Side-chain swaps in a nanobody against a cyanobacterial AraC-family regulator

The target was an AraC-family transcriptional regulator from Cyanophyceae, possibly a single domain of it: MEQNLSLEELTTIAQMSPHHFSRLFKQSTGLSPHQYVIRCRVERAKQLLLKGEMTIAEVAATVGFYDQSHFAHYFRRLMGVTPKALLK

The starting nanobody, numbered sequentially along its chain, was: DVQLQESGGGLVQAGGSLRLSCAASGSIHDFFVIGWWRQAPGKEREFVARITSGGSTLLADSVKGRFTISIDSAENTLALQMNRLKPEDTAVYYCFALADDDYWGQGTQVTVSS

Predicted complex (target, then binder):
Amino acid sequence: MEQNLSLEELTTIAQMSPHHFSRLFKQSTGLSPHQYVIRCRVERAKQLLLKGEMTIAEVAATVGFYDQSHFAHYFRRLMGVTPKALLK
Amino acid sequence: DVQLQESGGGLVQAGGSLRLSCAASGSIHDFFVIGWWRQAPGKEREFVARITSGGSTLLADSVKGRFTISIDSAENTLALQMNRLKPEDTAVYYCFALADDDYWGQGTQVTVSS
């Protein structure tokens, strides 16, 4: 799930409307496609941070967040700590 | 607009148990994240536990093995079962939900006496 496929790209591949795909996806996974991607990005980001080979900014960009603030927002809510606090 | 209301706080002796509940005004399954944070006097608010809408749970290391987080779908409530309570667990406990924005409850006091 490290790929940054948009909803439009996925629905084009599946040849269905974005609303129809999102509904089926949520029925199957319990998450919207957007929420699923965010969770996968944060989970991978945790692994990269714990390896200690990259800065927080590099990790955020690598997993597909637009900026570090957006990354830190979701990371804290999903992981319970900020990215900085995880490395303490 | 989402409203969260905690209940179940109180005074308990060390080693005891408490169960917190959080009632939500919208469907609890529509939140990306729903969970519990706590704030002890003089400290920053800290993570306790959360569930994602996909059912994945996470607990803070300090409460693993003692606390259990769950959703009652029929009652549309989030619960925190707290066992083997310690004085260090004394805090105001807040229900938290993430959807389009962050939503917080008003908090419920938990006091653990030695």
């Amino acid at each position: 799930m490290e790929q940054n496929l948009s909803l439009e790209e996925l629905t084009t591949i599946a040849q269905m409307s974005p609303h129809h795909f999102s509904r089926l996806f949520k029925q199957s996974t319990g998450l919207s496609p957007h929420q699923y991607v965010i969770r996968c990005r944060v989970e991978r980001a945790k692994q990269l941070l714990l390896k200690g080979e990259m800065t927080i900014a590099e990790v955020a960009a690598t997993v597909g967040f637009y900026d570090q603030s957006h990354f830190a927002h979701y990371f804290r809510r999903l992981m319970g700590v900020t990215p900085k606090a995880l490395l303490k | 607009d989402v409203q969260l209301q905690e209940s179940g706080g109180g005074l308990v002796q060390a080693g005891g148990s408490l169960r917190l509940s959080c009632a939500a005004s919208g469907s609890i399954h529509d939140f990306f994240v729903i969970g519990w944070w706590r704030q002890a006097p003089g400290k920053e608010r800290e993570f306790v536990a959360r569930i994602t809408s996909g059912g994945s749970t996470l607990l803070a290391d300090s409460v693993k093995g003692r606390f259990t987080i769950s959703i009652d779908s029929a009652e549309n409530t989030l619960a925190l079962q707290m066992n083997r309570l310690k004085p260090e667990d004394t805090a105001v406990y807040y229900c938290f939900a993430l959807a389009d924005d962050d939503y917080w409850g008003q908090g419920t006091q938990v006091t653990v006496s030695s």

All structures and effects on binding were computed rather than measured.

The first mutant carried H29S, in CDR1 of the binder, where the histidine had no steady contact with the target. Introducing this swap was predicted to leave affinity about the same. The serine found no steady partner either, and the salt bridge from binder D30 to target K26 disappeared, which suggested that this bridge mattered little. The starting design remained the reference, the best design so far.

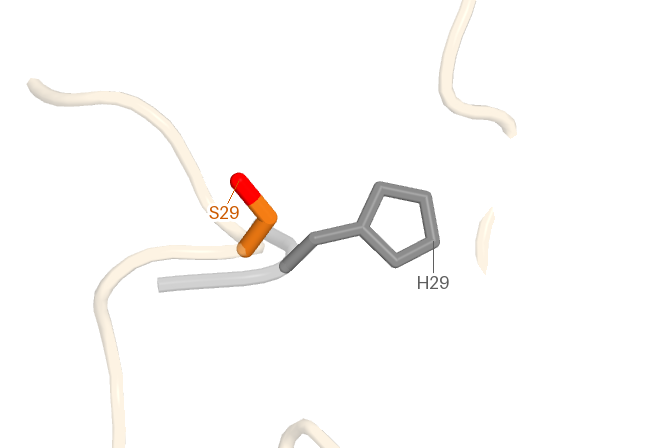
H29S with no target residue near enough to draw; close-ups show old side chains in gray, new ones in orange and target residues in blue. In every panel, a dashed line is a polar contact in that particular model; the text follows the consensus of the predictions, so the two can differ.

F96H+D102Y changed two CDR3 residues that met R77 on a target helix, F96 by packing and D102 through a salt bridge. Relative to the reference, the pair was predicted to be detrimental to binding. The mutant could not be placed reliably on the target. Losing the negative charge and making the ring more polar could each have weakened the hold on R77.

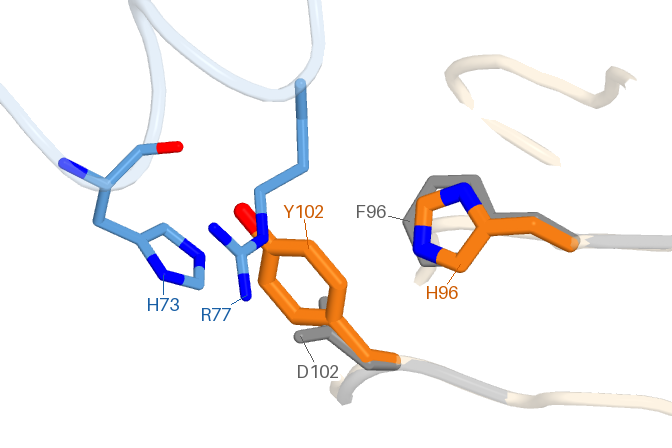
F96H+D102Y, overlaid on the reference pose, with target H73 and R77.

D102R altered only the acidic partner of target R77. Introducing it decreased the predicted affinity. No dependable binding mode emerged, plausibly because an attraction between opposite charges had become a repulsion between arginines.

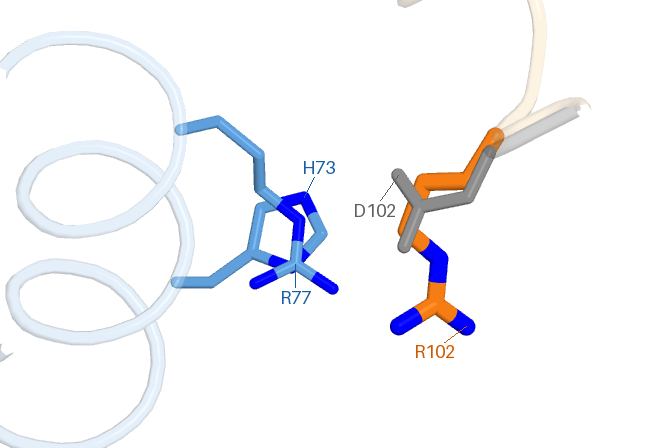
D102R, overlaid on the reference pose, with target H73 and R77.

F32P replaced a CDR1 ring that nestled among target L31, Q35, I38, Y74 and L78. Modeling suggested that the binder lost affinity with this swap, and its position on the target became uncertain. Proline probably could not fill this largely hydrophobic site, and may also have bent the loop.

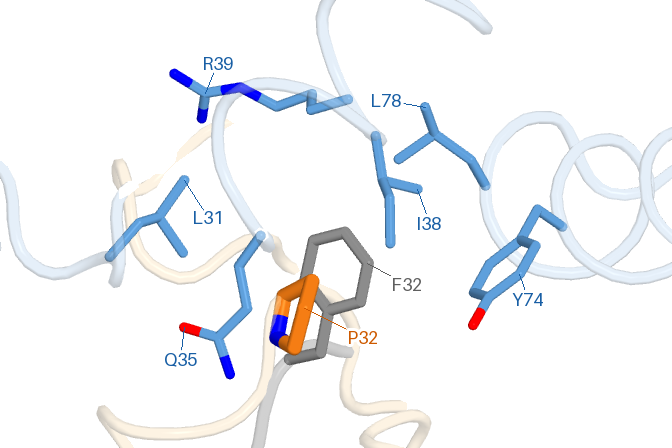
F32P with target L31, Q35, I38, R39, Y74 and L78.

R50S, in CDR2, replaced an arginine that hydrogen-bonded to the backbone of target L78. In terms of predicted binding, it was a step backward from the reference. The complex was poorly defined, and serine was presumably too short to reach the same backbone.

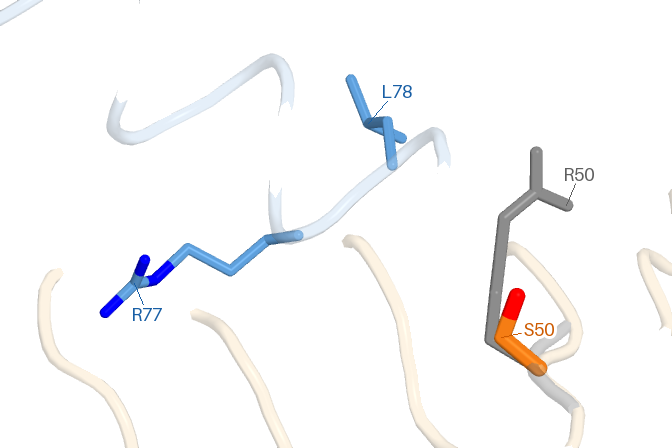
R50S, overlaid on the reference pose, with target R77 and L78.

G54K+L58K+F96L came next. In CDR2, G54 grazed target T29, G30 and L31, and L58 lay against target M79, while F96 in CDR3 rested on R77. Introducing the three swaps was predicted to lower affinity. No trustworthy arrangement was found. Extra lysines may have suited this arginine-rich surface poorly, but no single swap could be blamed.

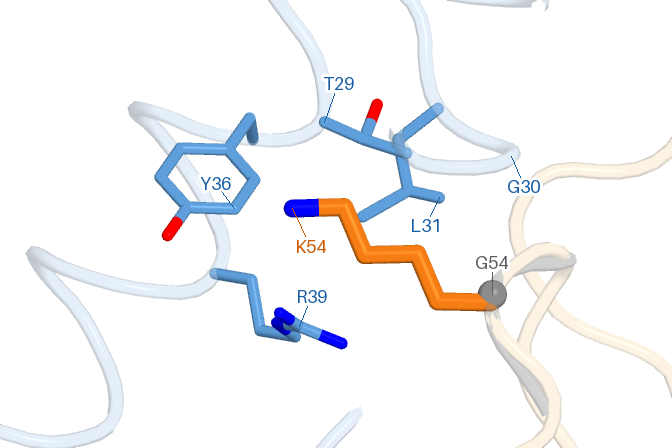
G54K from G54K+L58K+F96L, overlaid on the reference pose, with target T29, G30, L31, Y36 and R39.

G54E+L58P+F96G revisited the same positions, beside the target's T29 to L31 stretch, M79 and R77 respectively. The combination was judged likely to be detrimental to binding, and again the placement was unreliable. With an acid at position 54 faring no better than a base, the shared loss of L58 and F96 was a possible cause, as was crowding where the glycine had been.

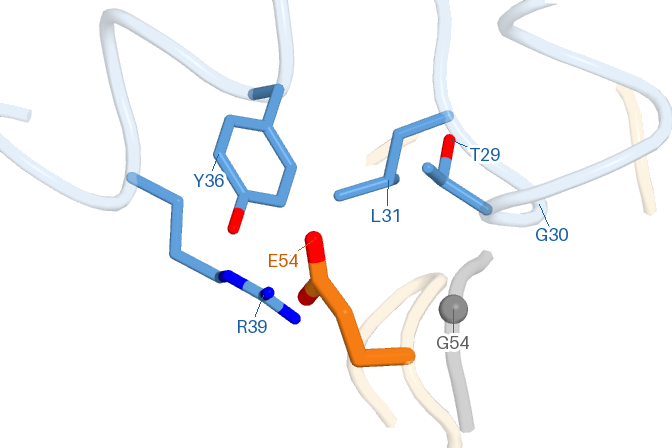
G54E from G54E+L58P+F96G, overlaid on the reference pose, with target T29, G30, L31, Y36 and R39.

D30S+T52N+F96G involved all three CDRs. D30 formed a salt bridge with target K26, T52 brushed target L78, and F96 lay against target R77. Introducing these swaps decreased the computed affinity and left the binding mode unresolved. Since the D30 bridge had already proved dispensable in the model, the missing ring at 96 or the asparagine at 52 seemed the likelier cause.

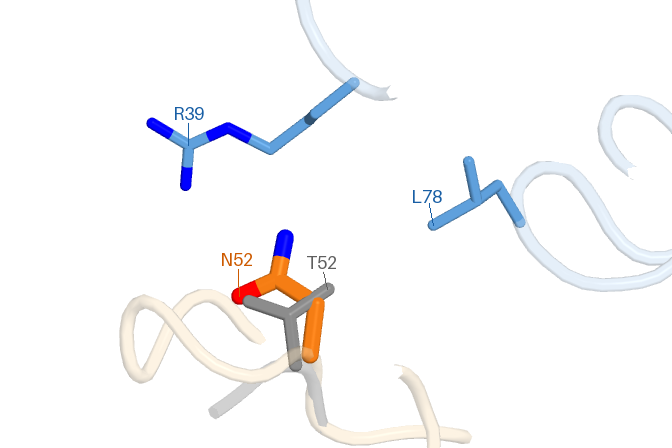
T52N from D30S+T52N+F96G, overlaid on the reference pose, with target R39 and L78.

H29S+F31L+S53A changed two CDR1 residues without steady target contacts and a CDR2 serine that hydrogen-bonded to the backbone of target G30. Modeling suggested that the binder gained affinity, and this mutant became the reference. S29 lightly touched target K26, L31 of the binder had no steady partner, and A53 skimmed target G30, L31 and Q35 without the hydrogen bond. These contacts did not explain the gain. H29S alone had been neutral, which pointed to the other swaps or to the combination.

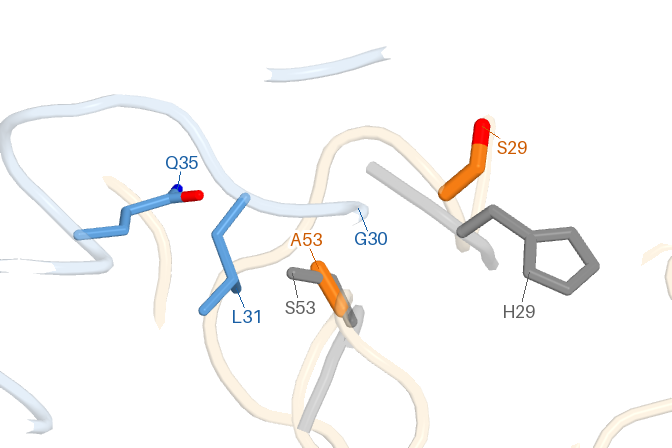
S53A and H29S from H29S+F31L+S53A, with target G30, L31 and Q35.

D102N, made on this new reference, changed the aspartate paired with target R77 to its amide. In terms of predicted binding, it was a large step backward. The binder could no longer be positioned with confidence. Asparagine keeps nearly the same shape but lacks the charge, so, together with D102R, this result implied that the negative charge was what counted.

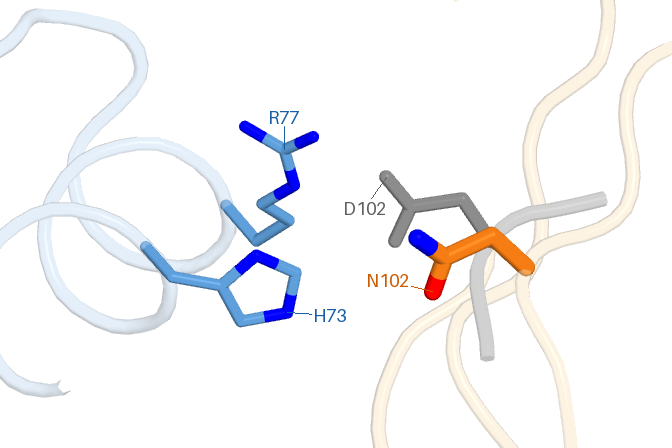
D102N, overlaid on the reference pose, with target H73 and R77.

V33Q replaced a CDR1 valine in contact with target L78. Introducing it was predicted to lower affinity sharply, and no convincing complex was obtained. A longer, polar side chain was probably a poor substitute for a compact hydrophobic one next to the leucine.

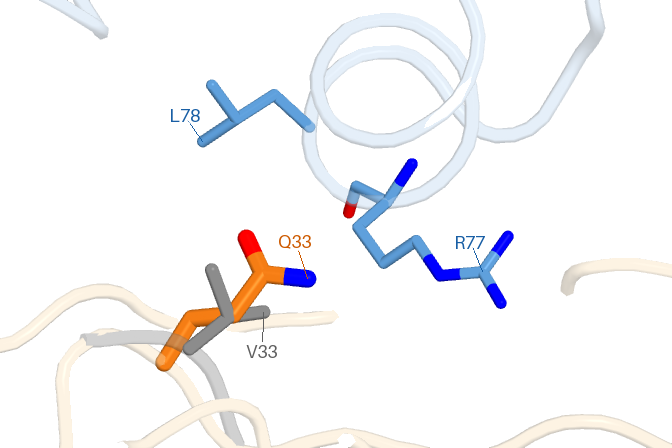
V33Q, overlaid on the reference pose, with target R77 and L78.

T52F changed a CDR2 threonine that only just reached target R39 and L78. The swap was predicted to be beneficial for binding and was carried into the reference. F52 packed against both residues, and binder F32 gained contact with R39 as well. The ring probably filled space that threonine had left open, offering a broad face to the leucine and the long arginine side chain.

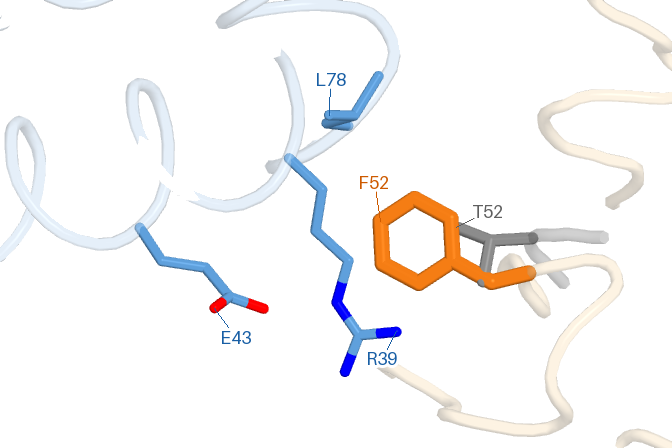
T52F with target R39, E43 and L78.

F32Y+G54S+L98M followed. F32 sat among target L31, Q35, I38, R39, Y74 and L78, G54 brushed target T29 to L31, and L98 in CDR3 leaned on target Y74 and R77. Introducing the swaps greatly decreased the predicted affinity. The pose was too uncertain to interpret, although a hydroxyl added to the enclosed ring at 32 was one possible cause.

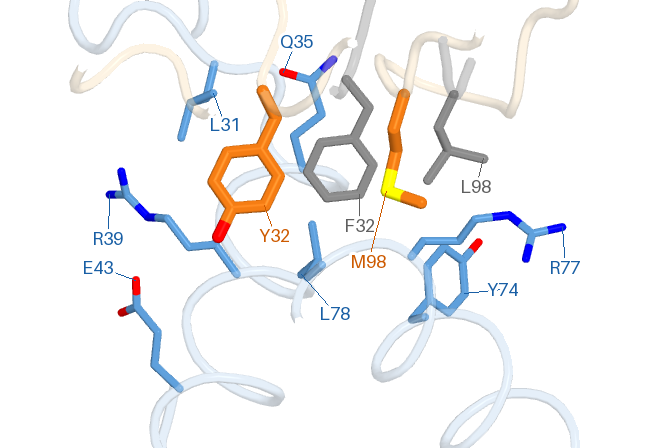
F32Y and L98M from F32Y+G54S+L98M, with target L31, Q35, R39, E43, Y74, R77 and L78.

S56D+A99R paired a CDR2 serine that grazed target R39 with a CDR3 alanine lacking any steady contact. Modeling suggested that the binder gained affinity, and both swaps joined the reference. D56 lay against R39 and formed a salt bridge with it, whereas R99 had no steady partner. The new charge pair was the likelier explanation, though neither swap was tested alone.

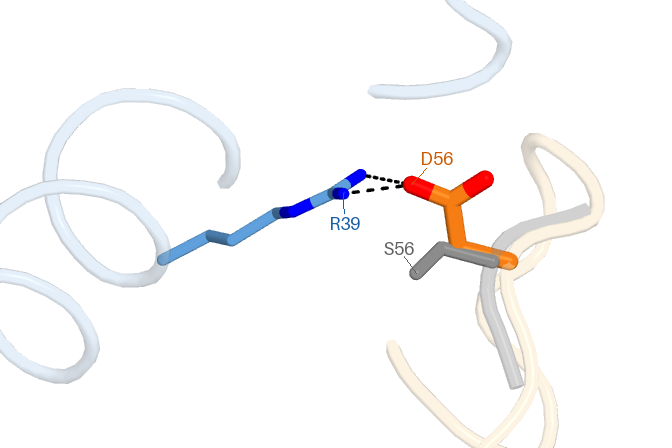
S56D from S56D+A99R, with target R39.

F32Y was then made by itself, adding a hydroxyl to the ring surrounded by target L31, Q35, I38, R39, Y74 and L78. For predicted binding, this was a major step backward. Y32 hydrogen-bonded to the backbone of Q35 and R39 but no longer packed against R39 or Y74. Binder V33 also lost target L78, and framework W37 lost target G80. Accommodating the hydroxyl apparently shifted the binder, at a cost the hydrogen bonds did not repay.

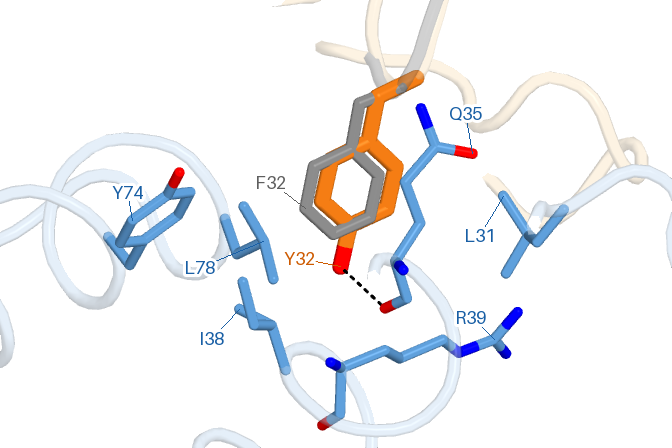
F32Y with target L31, Q35, I38, R39, Y74 and L78.

F32W+G54L enlarged both the ring in that site and the glycine beside target T29 to L31. Introducing the pair was predicted to lower affinity substantially. W32 kept the same neighbors, L54 met T29, and backbone hydrogen bonds appeared from binder D30 and R99 to target K26 and Q35, respectively. However, the reference's backbone hydrogen bond from S29 to target K26 was lost, as were the V33 and W37 contacts with target L78 and G80. The added bulk may have pushed the binder out of register.

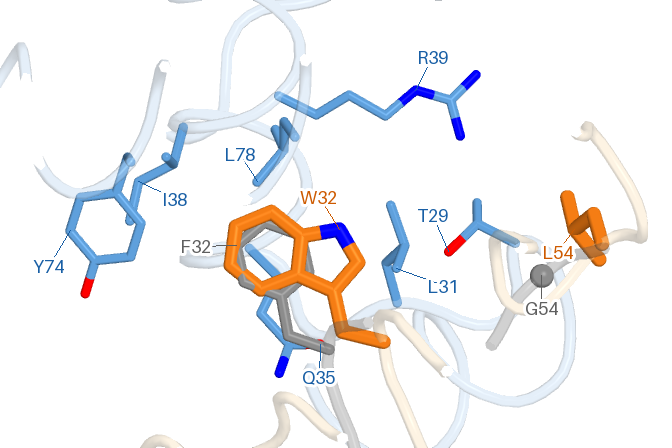
F32W+G54L with target T29, L31, Q35, I38, R39, Y74 and L78.

F32E+F52Q replaced both phenylalanines that contacted target R39 and L78, of which F32 also reached L31, Q35, I38 and Y74. The pair was predicted to be strongly detrimental to binding, and no reliable placement emerged. Polar side chains presumably could not stand in for the rings, and burying a glutamate would have been costly.

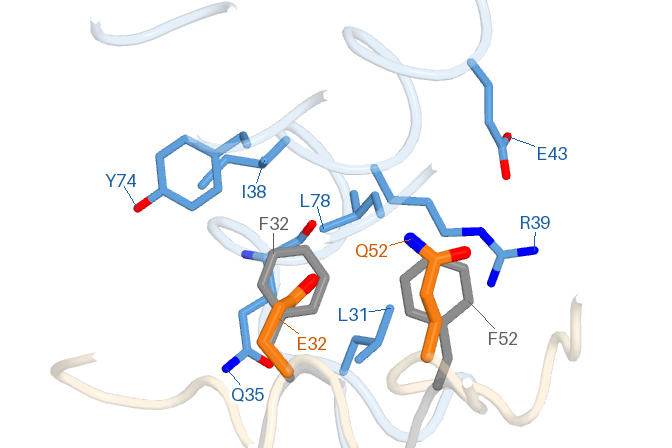
F32E+F52Q, overlaid on the reference pose, with target L31, Q35, I38, R39, E43, Y74 and L78.

F32W+F52W enlarged the same two rings around target R39 and L78. Introducing them greatly decreased the computed affinity. W52 extended to target E43 and M79, but W32 lost R39, and the binder's S29, V33 and W37 again lost target K26, L78 and G80. The recurrence suggested that position 32 had no room for a larger ring, leaving the effect of W52 itself unknown.

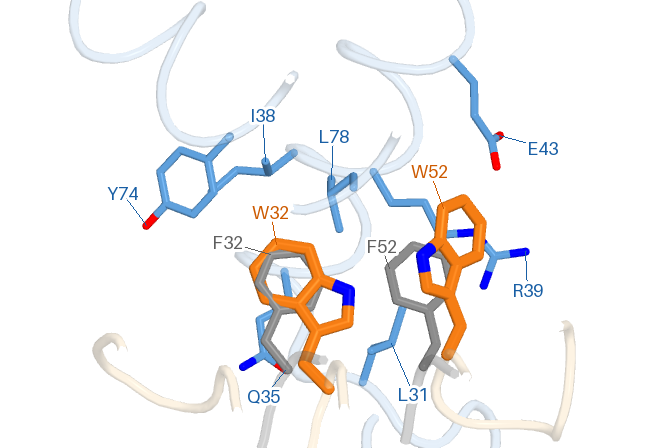
F32W+F52W with target L31, Q35, I38, R39, E43, Y74 and L78.

F96Q changed only the CDR3 ring resting on target R77. Modeling suggested that the binder lost affinity. Q96 made only glancing contact with R77, and binder W37 lost target G80. A flat aromatic face probably supported the arginine better, consistent with the losses in the earlier mutants that included histidine, leucine or glycine here.

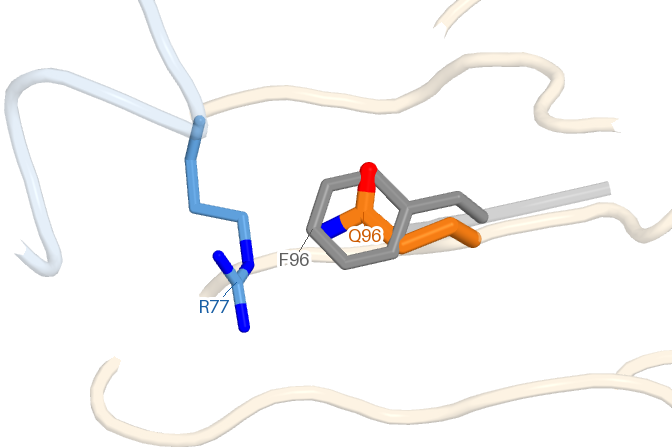
F96Q with target R77.

The best design overall therefore carried H29S+F31L+T52F+S53A+S56D+A99R. It was predicted to bind far better than the start, although its modeled interface was only moderately certain.

Its sequence was: DVQLQESGGGLVQAGGSLRLSCAASGSISDLFVIGWWRQAPGKEREFVARIFAGGDTLLADSVKGRFTISIDSAENTLALQMNRLKPEDTAVYYCFALRDDDYWGQGTQVTVSS

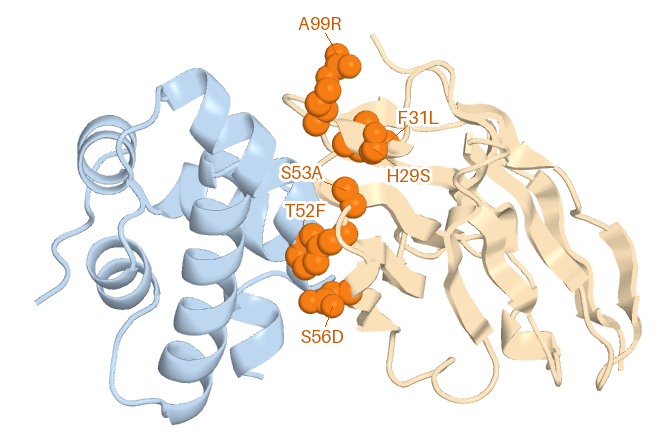
The final complex, with the target in pale blue, the binder in pale orange and the side chains that differ from the start as orange spheres.

Taken together, the predictions favored a snug hydrophobic center flanked by acids facing the target's arginines. Binder position 32 called for phenylalanine in the site formed by target L31, Q35, I38, R39, Y74 and L78, with compact V33 beside L78 and a second ring, F52, against L78 and R39. Target R77 was best served by aromatic F96 and negatively charged D102, and target R39 appeared to benefit from D56. A long hydrogen-bond donor, R50, was favored for reaching the backbone of target L78. Binder L58 against target M79, L98 against Y74 and R77, and framework W37 and F47 near G80 completed the interface, though none was tested alone.

The predictions argued against enlarging, shrinking or adding polarity to F32, putting glutamine at 33 or 96, shortening R50, and removing or reversing the charge of D102. New hydrogen bonds or extra contacts were not favored when they came at the expense of the central packing.